User: The target is a PepSY domain-containing protein from Paracoccaceae: MKLRYIFPVALALSAGPALAERTPPAQALPLSEIVAGLEDRYDIHFIDEIEWDDDGYWEVELFTRDGAKVEIKVDPVTGKLHH

The starting antibody Fv is: VH: QVQLVQSGAEVKKPGASVKVSCKASGYTFTYYYIHWVRQAPGQGLEWMGYIVLRNGLTKYNEKFKGKATMTSDTSASTAYMELSSLRSDDTAVYYCARDTPLLYDFDYWGQGTTVTVSS VL: DIVMTQSPSTLSASVGDRVTITCKASQSISKYLAWYQQKPGKAPKLLISDASSLQSGVPSRFSGSGSGTEFTLTISSLQPDDFATYFCQQYATDPLTFGQGTKLEIK

The predicted pose of the binder on its target:
Amino acid sequence: MKLRYIFPVALALSAGPALAERTPPAQALPLSEIVAGLEDRYDIHFIDEIEWDDDGYWEVELFTRDGAKVEIKVDPVTGKLHH
Amino acid sequence: QVQLVQSGAEVKKPGASVKVSCKASGYTFTYYYIHWVRQAPGQGLEWMGYIVLRNGLTKYNEKFKGKATMTSDTSASTAYMELSSLRSDDTAVYYCARDTPLLYDFDYWGQGTTVTVSS
Amino acid sequence: DIVMTQSPSTLSASVGDRVTITCKASQSISKYLAWYQQKPGKAPKLLISDASSLQSGVPSRFSGSGSGTEFTLTISSLQPDDFATYFCQQYATDPLTFGQGTKLEIK
């Protein structure tokens, strides 16, 4: 009968700031609702980019039908512009 | 058609509370915030805060923390604001207003609820 | 808090006049400014968003301009229906704040 000594090591896992910002939070609005808000506010010709930013916001580049470029950040939880 | 319909006028004594309602209709109210704005007699407009009808989240102007409590009943499409420990300087018209996508301009307003606080 | 200062506080004008109301922010608010019209006993009505975007159903004699800290509302040919109080509002920064109002009166 072999008796082995096993020490349980409690690993303290800490979520760093970078891990907390890698994905939208659980309470975030569906991206479809954020896009609906963009379409309601702007006369969109096309959306060039929607990107999750490391600082915790959607980064959006879009062009309006009159040719203006719009570059904004949108809060994923509120659906509001971040300044 | 978008409508915000508020409860009727209230006359209260100092120290009482009042609860104002704001019933929303004609739009998908869970996607917009309901803001509360007050206007004292002959005065300008003061933003009090908002409530998100979809999930009950609130944001208060720091000036009104402890004075105002905002709640909602999503199934009734109704926002509420309760004012506690009323004083005569709480006499005002209280409006609810809907914001717009992405930003905080107010495209539809309730008719206002007059709250009068007097001895 | 961003202080919004309107001028003038009261403006007397006649039907057909061109009037201009200004709103100054204590710090830059980019273009995040709205204009409202309020008649006695009524709720405010949104006229202009984002400094210059006219709301649906608002007559084209209303226009807005400005960016940063200084903004104007212009009524190109004043009509009887336009005698009211006008407010600006910033929505760049919490708390949301309004100007003190400009009362437009018949001369």

Where do they meet?

Expert: Numbering each chain sequentially, heavy-chain CDR-H3 lies between a target helix bearing G37, L38, D40 and R41 and a target loop bearing T78, K80 and L81. All structures and mutation effects here are inferred from computer predictions, not measured.

User: What happens with heavy-chain D99E and Y104D?

Expert: In CDR-H3, D99 forms a salt bridge with target K80, and Y104 rests against that lysine. Predicted binding is far weaker. The candidate has no reliable placement; perhaps the lysine needs a short acid and an aromatic neighbour more than extra negative charge.

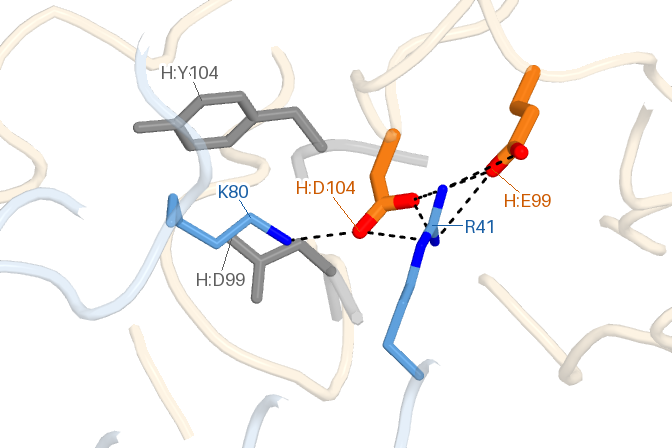
Heavy-chain D99E and Y104D, with old side chains gray, new ones orange, and target R41 and K80 blue. Each close-up shows one of several predicted models, with close polar atoms joined by dashes; the text follows the consensus of the predictions, so the two can differ.

User: And heavy-chain L102N with Y104L?

Expert: L102 nestles among target L38, R41, Y42 and V74, while Y104 flanks target K80. The pair makes predicted binding much weaker, leaving the pose uncertain. Polar asparagine probably suits this largely hydrophobic pocket poorly, though losing the tyrosine may also matter.

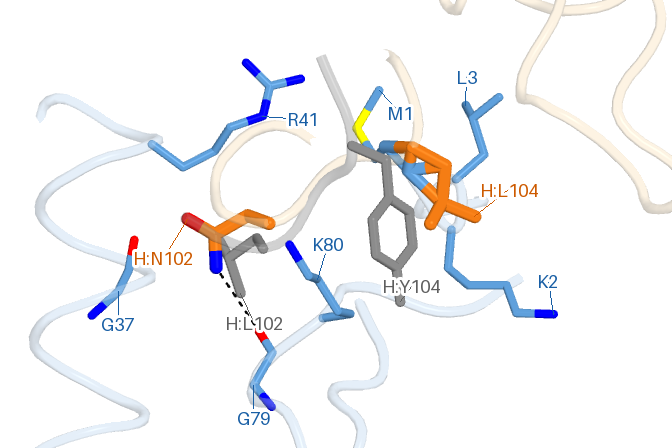
Heavy-chain L102N and Y104L, with target residues including G37, R41 and K80.

User: What about heavy-chain P101W and L103Y?

Expert: P101 lies against target G37 and D40, and L103 against target R41 and L81. Predicted binding is weaker. No dependable contacts emerge, but the bigger rings may crowd the helix.

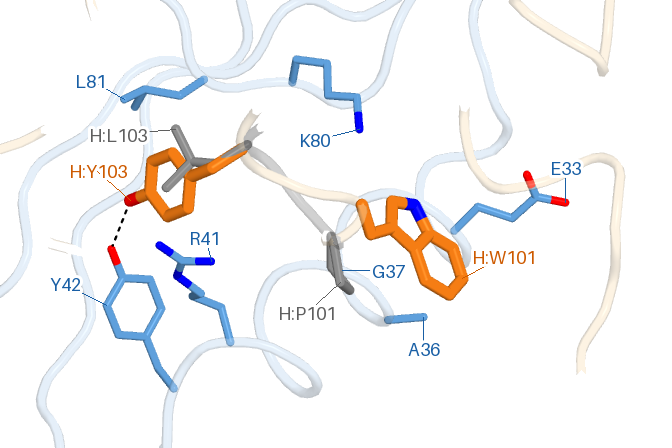
Heavy-chain P101W and L103Y, with target residues including G37, R41 and L81.

User: Suppose heavy-chain P101W comes with L102W instead?

Expert: That replaces both the proline on the target helix and the leucine in the adjoining pocket. This candidate has weaker predicted binding and no settled pose. Adjacent tryptophans are plausibly too bulky here.

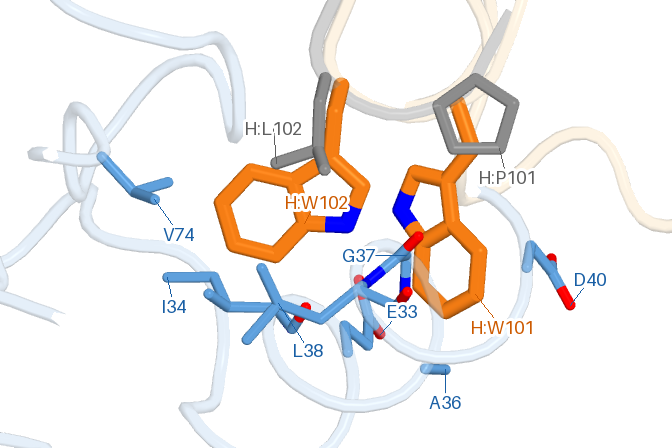
Heavy-chain P101W and L102W overlaid on the incumbent's pose, with target residues including G37, L38, D40 and V74.

User: How do heavy-chain Y33F and N55A fare?

Expert: Y33 in CDR-H1 touches target T78 and K80 and hydrogen-bonds to the T78 backbone; N55 in CDR-H2 has no consistent partner. Predicted binding is stronger, and this candidate becomes the incumbent on which further mutations build. F33 keeps the packing without the hydrogen bond, and A55 grazes target Q27. Heavy-chain R54 gains hydrogen bonds to the backbone of target Q27 and A28, while light-chain Y32 leaves target H83. The arginine's new hold may explain the gain, but neither mutation can be credited alone.

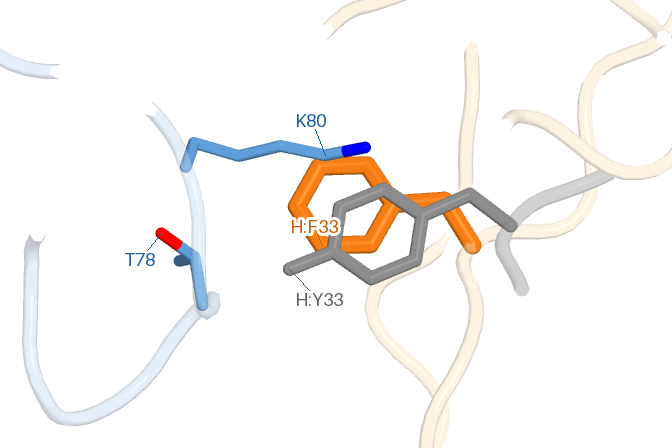
Heavy-chain Y33F with target T78 and K80.

User: What of heavy-chain L102Y with light-chain Y91N?

Expert: The leucine fills the pocket by target L38 and V74; the CDR-L3 tyrosine only brushes target R41. Predicted binding is far weaker than the incumbent's. No trustworthy pose results, though an aromatic ring may be too large for the pocket.

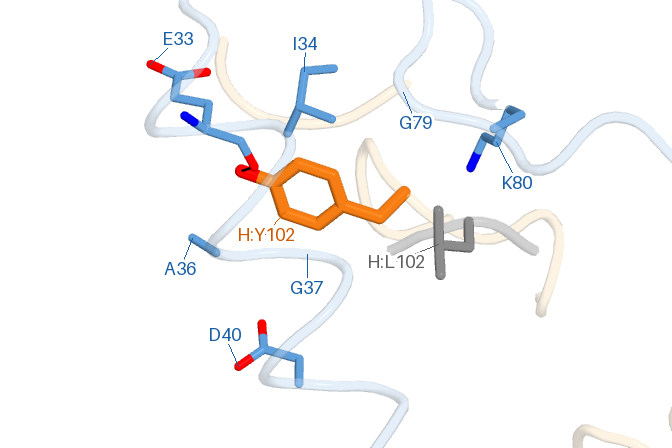
Heavy-chain L102Y, with target residues including I34, G37 and G79.

User: And heavy-chain L53P with light-chain T93D?

Expert: These sit in CDR-H2 and CDR-L3, neither in steady contact with the target. Predicted binding comes out stronger, so both join the incumbent. The new residues also lack stable partners, and the contacts do not explain the gain.

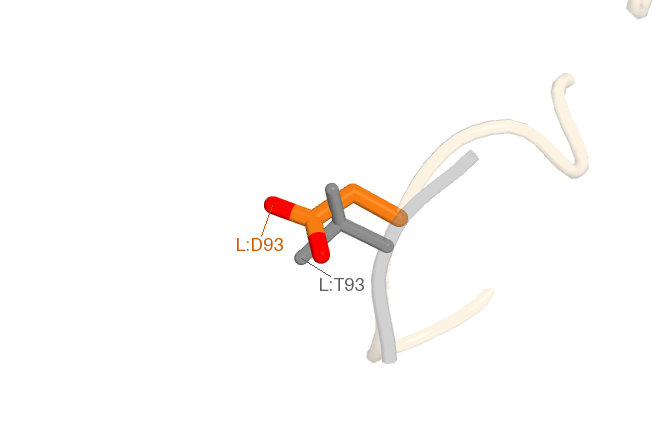
Light-chain T93D, with no target residue near enough to draw.

User: What do heavy-chain Y32R and light-chain P95S do?

Expert: Neither original residue, in CDR-H1 and CDR-L3 respectively, holds the target. The result is stronger predicted binding, and both mutations are kept. Neither replacement makes a lasting contact, so the effect may be indirect.

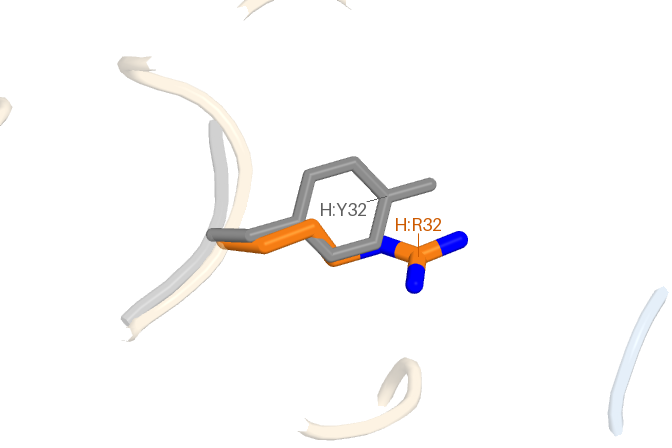
Heavy-chain Y32R, with no target residue within drawing range.

User: How about heavy-chain T100H and light-chain D50G?

Expert: Both original residues engage target R41, the threonine by a hydrogen bond and the CDR-L2 aspartate by a salt bridge. Predicted binding turns weaker. Heavy-chain H100 leans on the arginine and hydrogen-bonds to target D40 instead, while the glycine has no steady contact. The new bond apparently cannot replace the polar grip on R41.

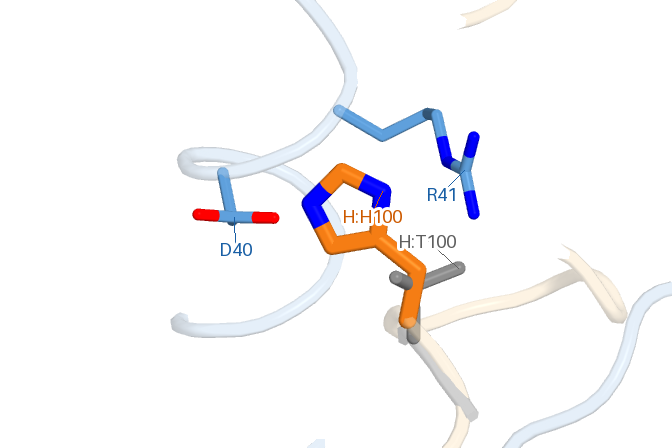
Heavy-chain T100H with target D40 and R41.

User: And light-chain D50G with heavy-chain D99N?

Expert: These aspartates pair with target R41 and K80, respectively. Without them, predicted binding is much weaker and the pose unresolved. Losing charge complementarity to both basic residues is the likely cause.

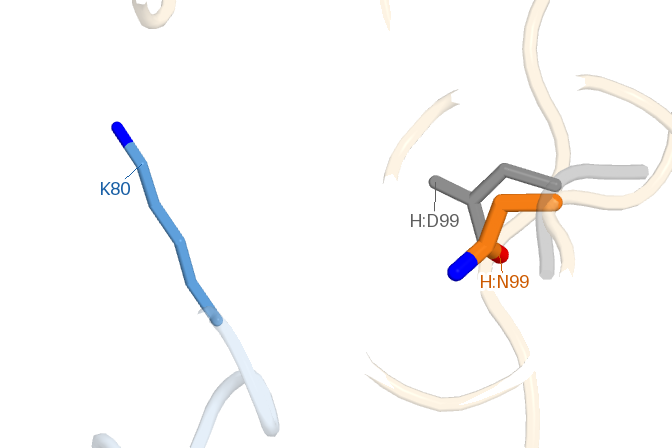
Heavy-chain D99N with target K80.

User: What follows from heavy-chain R54Y and T100G?

Expert: R54 bonds to the backbone of target Q27 and A28 and lies against A28 and L29; T100 bonds to target R41. Far weaker predicted binding follows. Y54 merely rests on target Q27, and G100 retains just its backbone bond to target K80. Lost side-chain hydrogen bonds probably matter, and glycine may loosen the loop.

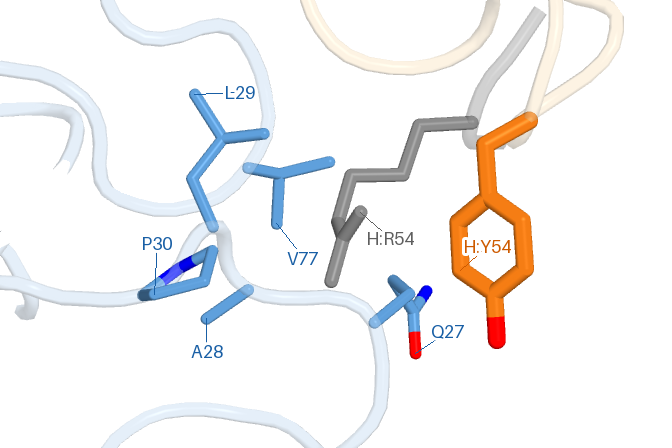
Heavy-chain R54Y, with target residues including Q27, A28 and L29.

User: What about heavy-chain A55N and L102S?

Expert: A55 skims target Q27 and V77. L102 occupies the pocket, its backbone bonded to those of target G79 and L81. Predicted binding is much weaker. The antibody sits differently, with the S102 backbone bonding to target H83 and N55 grazing target D40. Serine is probably too small and polar to anchor the loop.

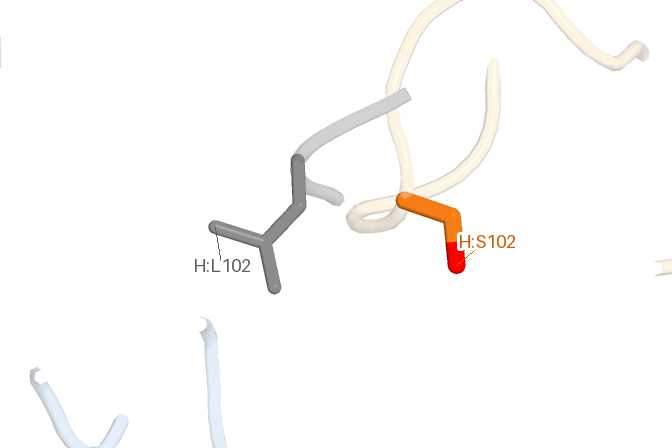
Heavy-chain L102S, with the incumbent overlaid on the candidate's pose and no target residue near enough to draw.

User: And heavy-chain P101E with L102M?

Expert: The proline meets target G37 and D40, with a backbone bond to R41, beside the pocket leucine. This candidate's predicted binding is far weaker. M102 still reaches the pocket, though not target Y42, while E101 loses the backbone bond and puts its negative charge near target D40. Heavy-chain Y31 also loses contact with target L29, P30 and E33. Repulsion is a plausible cause, but methionine's share cannot be separated.

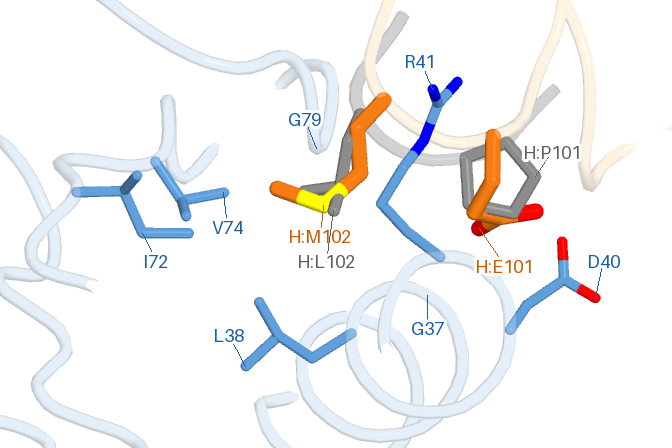
Heavy-chain P101E and L102M, with target residues including G37, L38, D40 and V74.

User: How do heavy-chain F33S and light-chain D50H compare?

Expert: The phenylalanine covers target T78 and K80, and the aspartate pairs with target R41. Predicted binding is weaker than the incumbent's. Neither replacement keeps a steady contact, and heavy-chain D105 loses its salt bridge to that arginine. Light-chain S49 gains a hydrogen bond to it, seemingly too little to offset the lost packing and charge pairing.

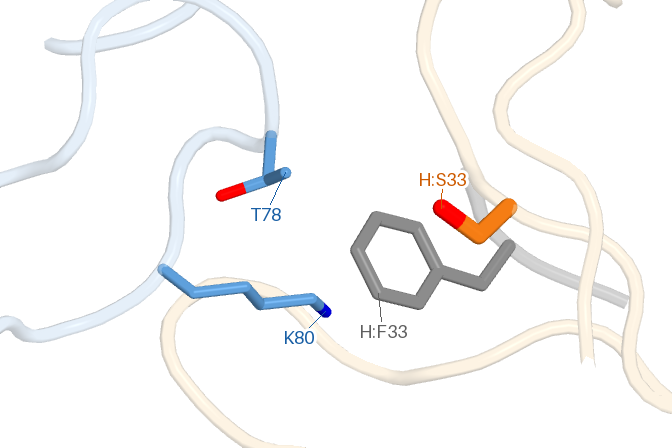
Heavy-chain F33S with target T78 and K80.

User: What happens with heavy-chain L103I and D105Y?

Expert: L103 touches target R41 and L81, and D105 forms a salt bridge with that arginine. Predicted binding becomes much weaker. I103 preserves the leucine's contacts, but Y105 finds no stable partner. Target R41 also loses its bond to heavy-chain T100 and has positively charged light-chain K31 nearby, suggesting that disturbing the arginine's surroundings is costly.

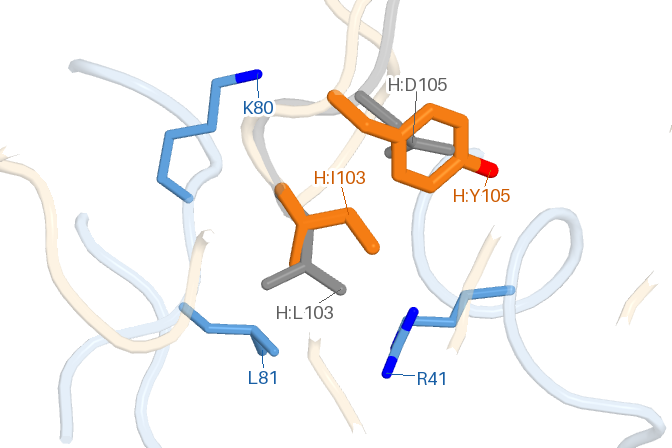
Heavy-chain L103I and D105Y with target R41, K80 and L81.

User: Which design is best overall, and what does this target want?

Expert: The incumbent carries heavy-chain Y32R, Y33F, L53P and N55A with light-chain T93D and P95S, and its predicted binding is far stronger than the start's.

Its sequence is: VH: QVQLVQSGAEVKKPGASVKVSCKASGYTFTYRFIHWVRQAPGQGLEWMGYIVPRAGLTKYNEKFKGKATMTSDTSASTAYMELSSLRSDDTAVYYCARDTPLLYDFDYWGQGTTVTVSS VL: DIVMTQSPSTLSASVGDRVTITCKASQSISKYLAWYQQKPGKAPKLLISDASSLQSGVPSRFSGSGSGTEFTLTISSLQPDDFATYFCQQYADDSLTFGQGTKLEIK

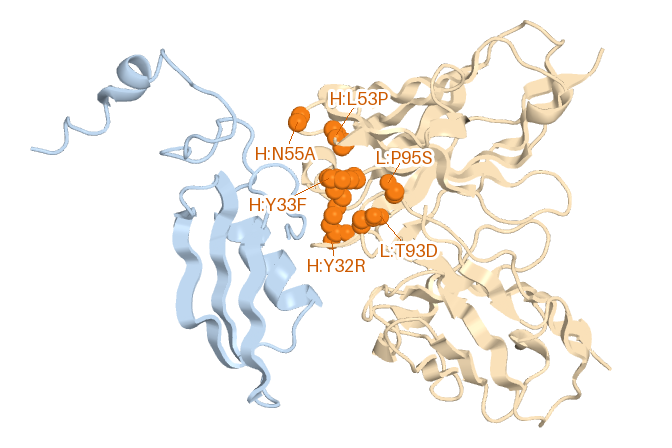
The whole final complex, with the target pale blue, the antibody pale orange and side chains that differ from the start as orange spheres.

The predictions favor short acids facing the target's basic residues: heavy-chain D99 at target K80, and heavy-chain D105 and light-chain D50 at target R41, supported by a hydrogen bond from heavy-chain T100.

Elsewhere on the heavy chain, they favor compact P101 against the helix, aliphatic L102 in the pocket with L103 alongside, aromatic F33 and Y104 around target K80, and R54 bonding to the backbone of target Q27 and A28. Positions without steady target contacts also offer room for gains.

They disfavor removing those acids, placing bulky rings or small polar side chains in the pocket, and bringing negative charge near target D40. Because the mutations come in pairs, each single-position preference remains an inference.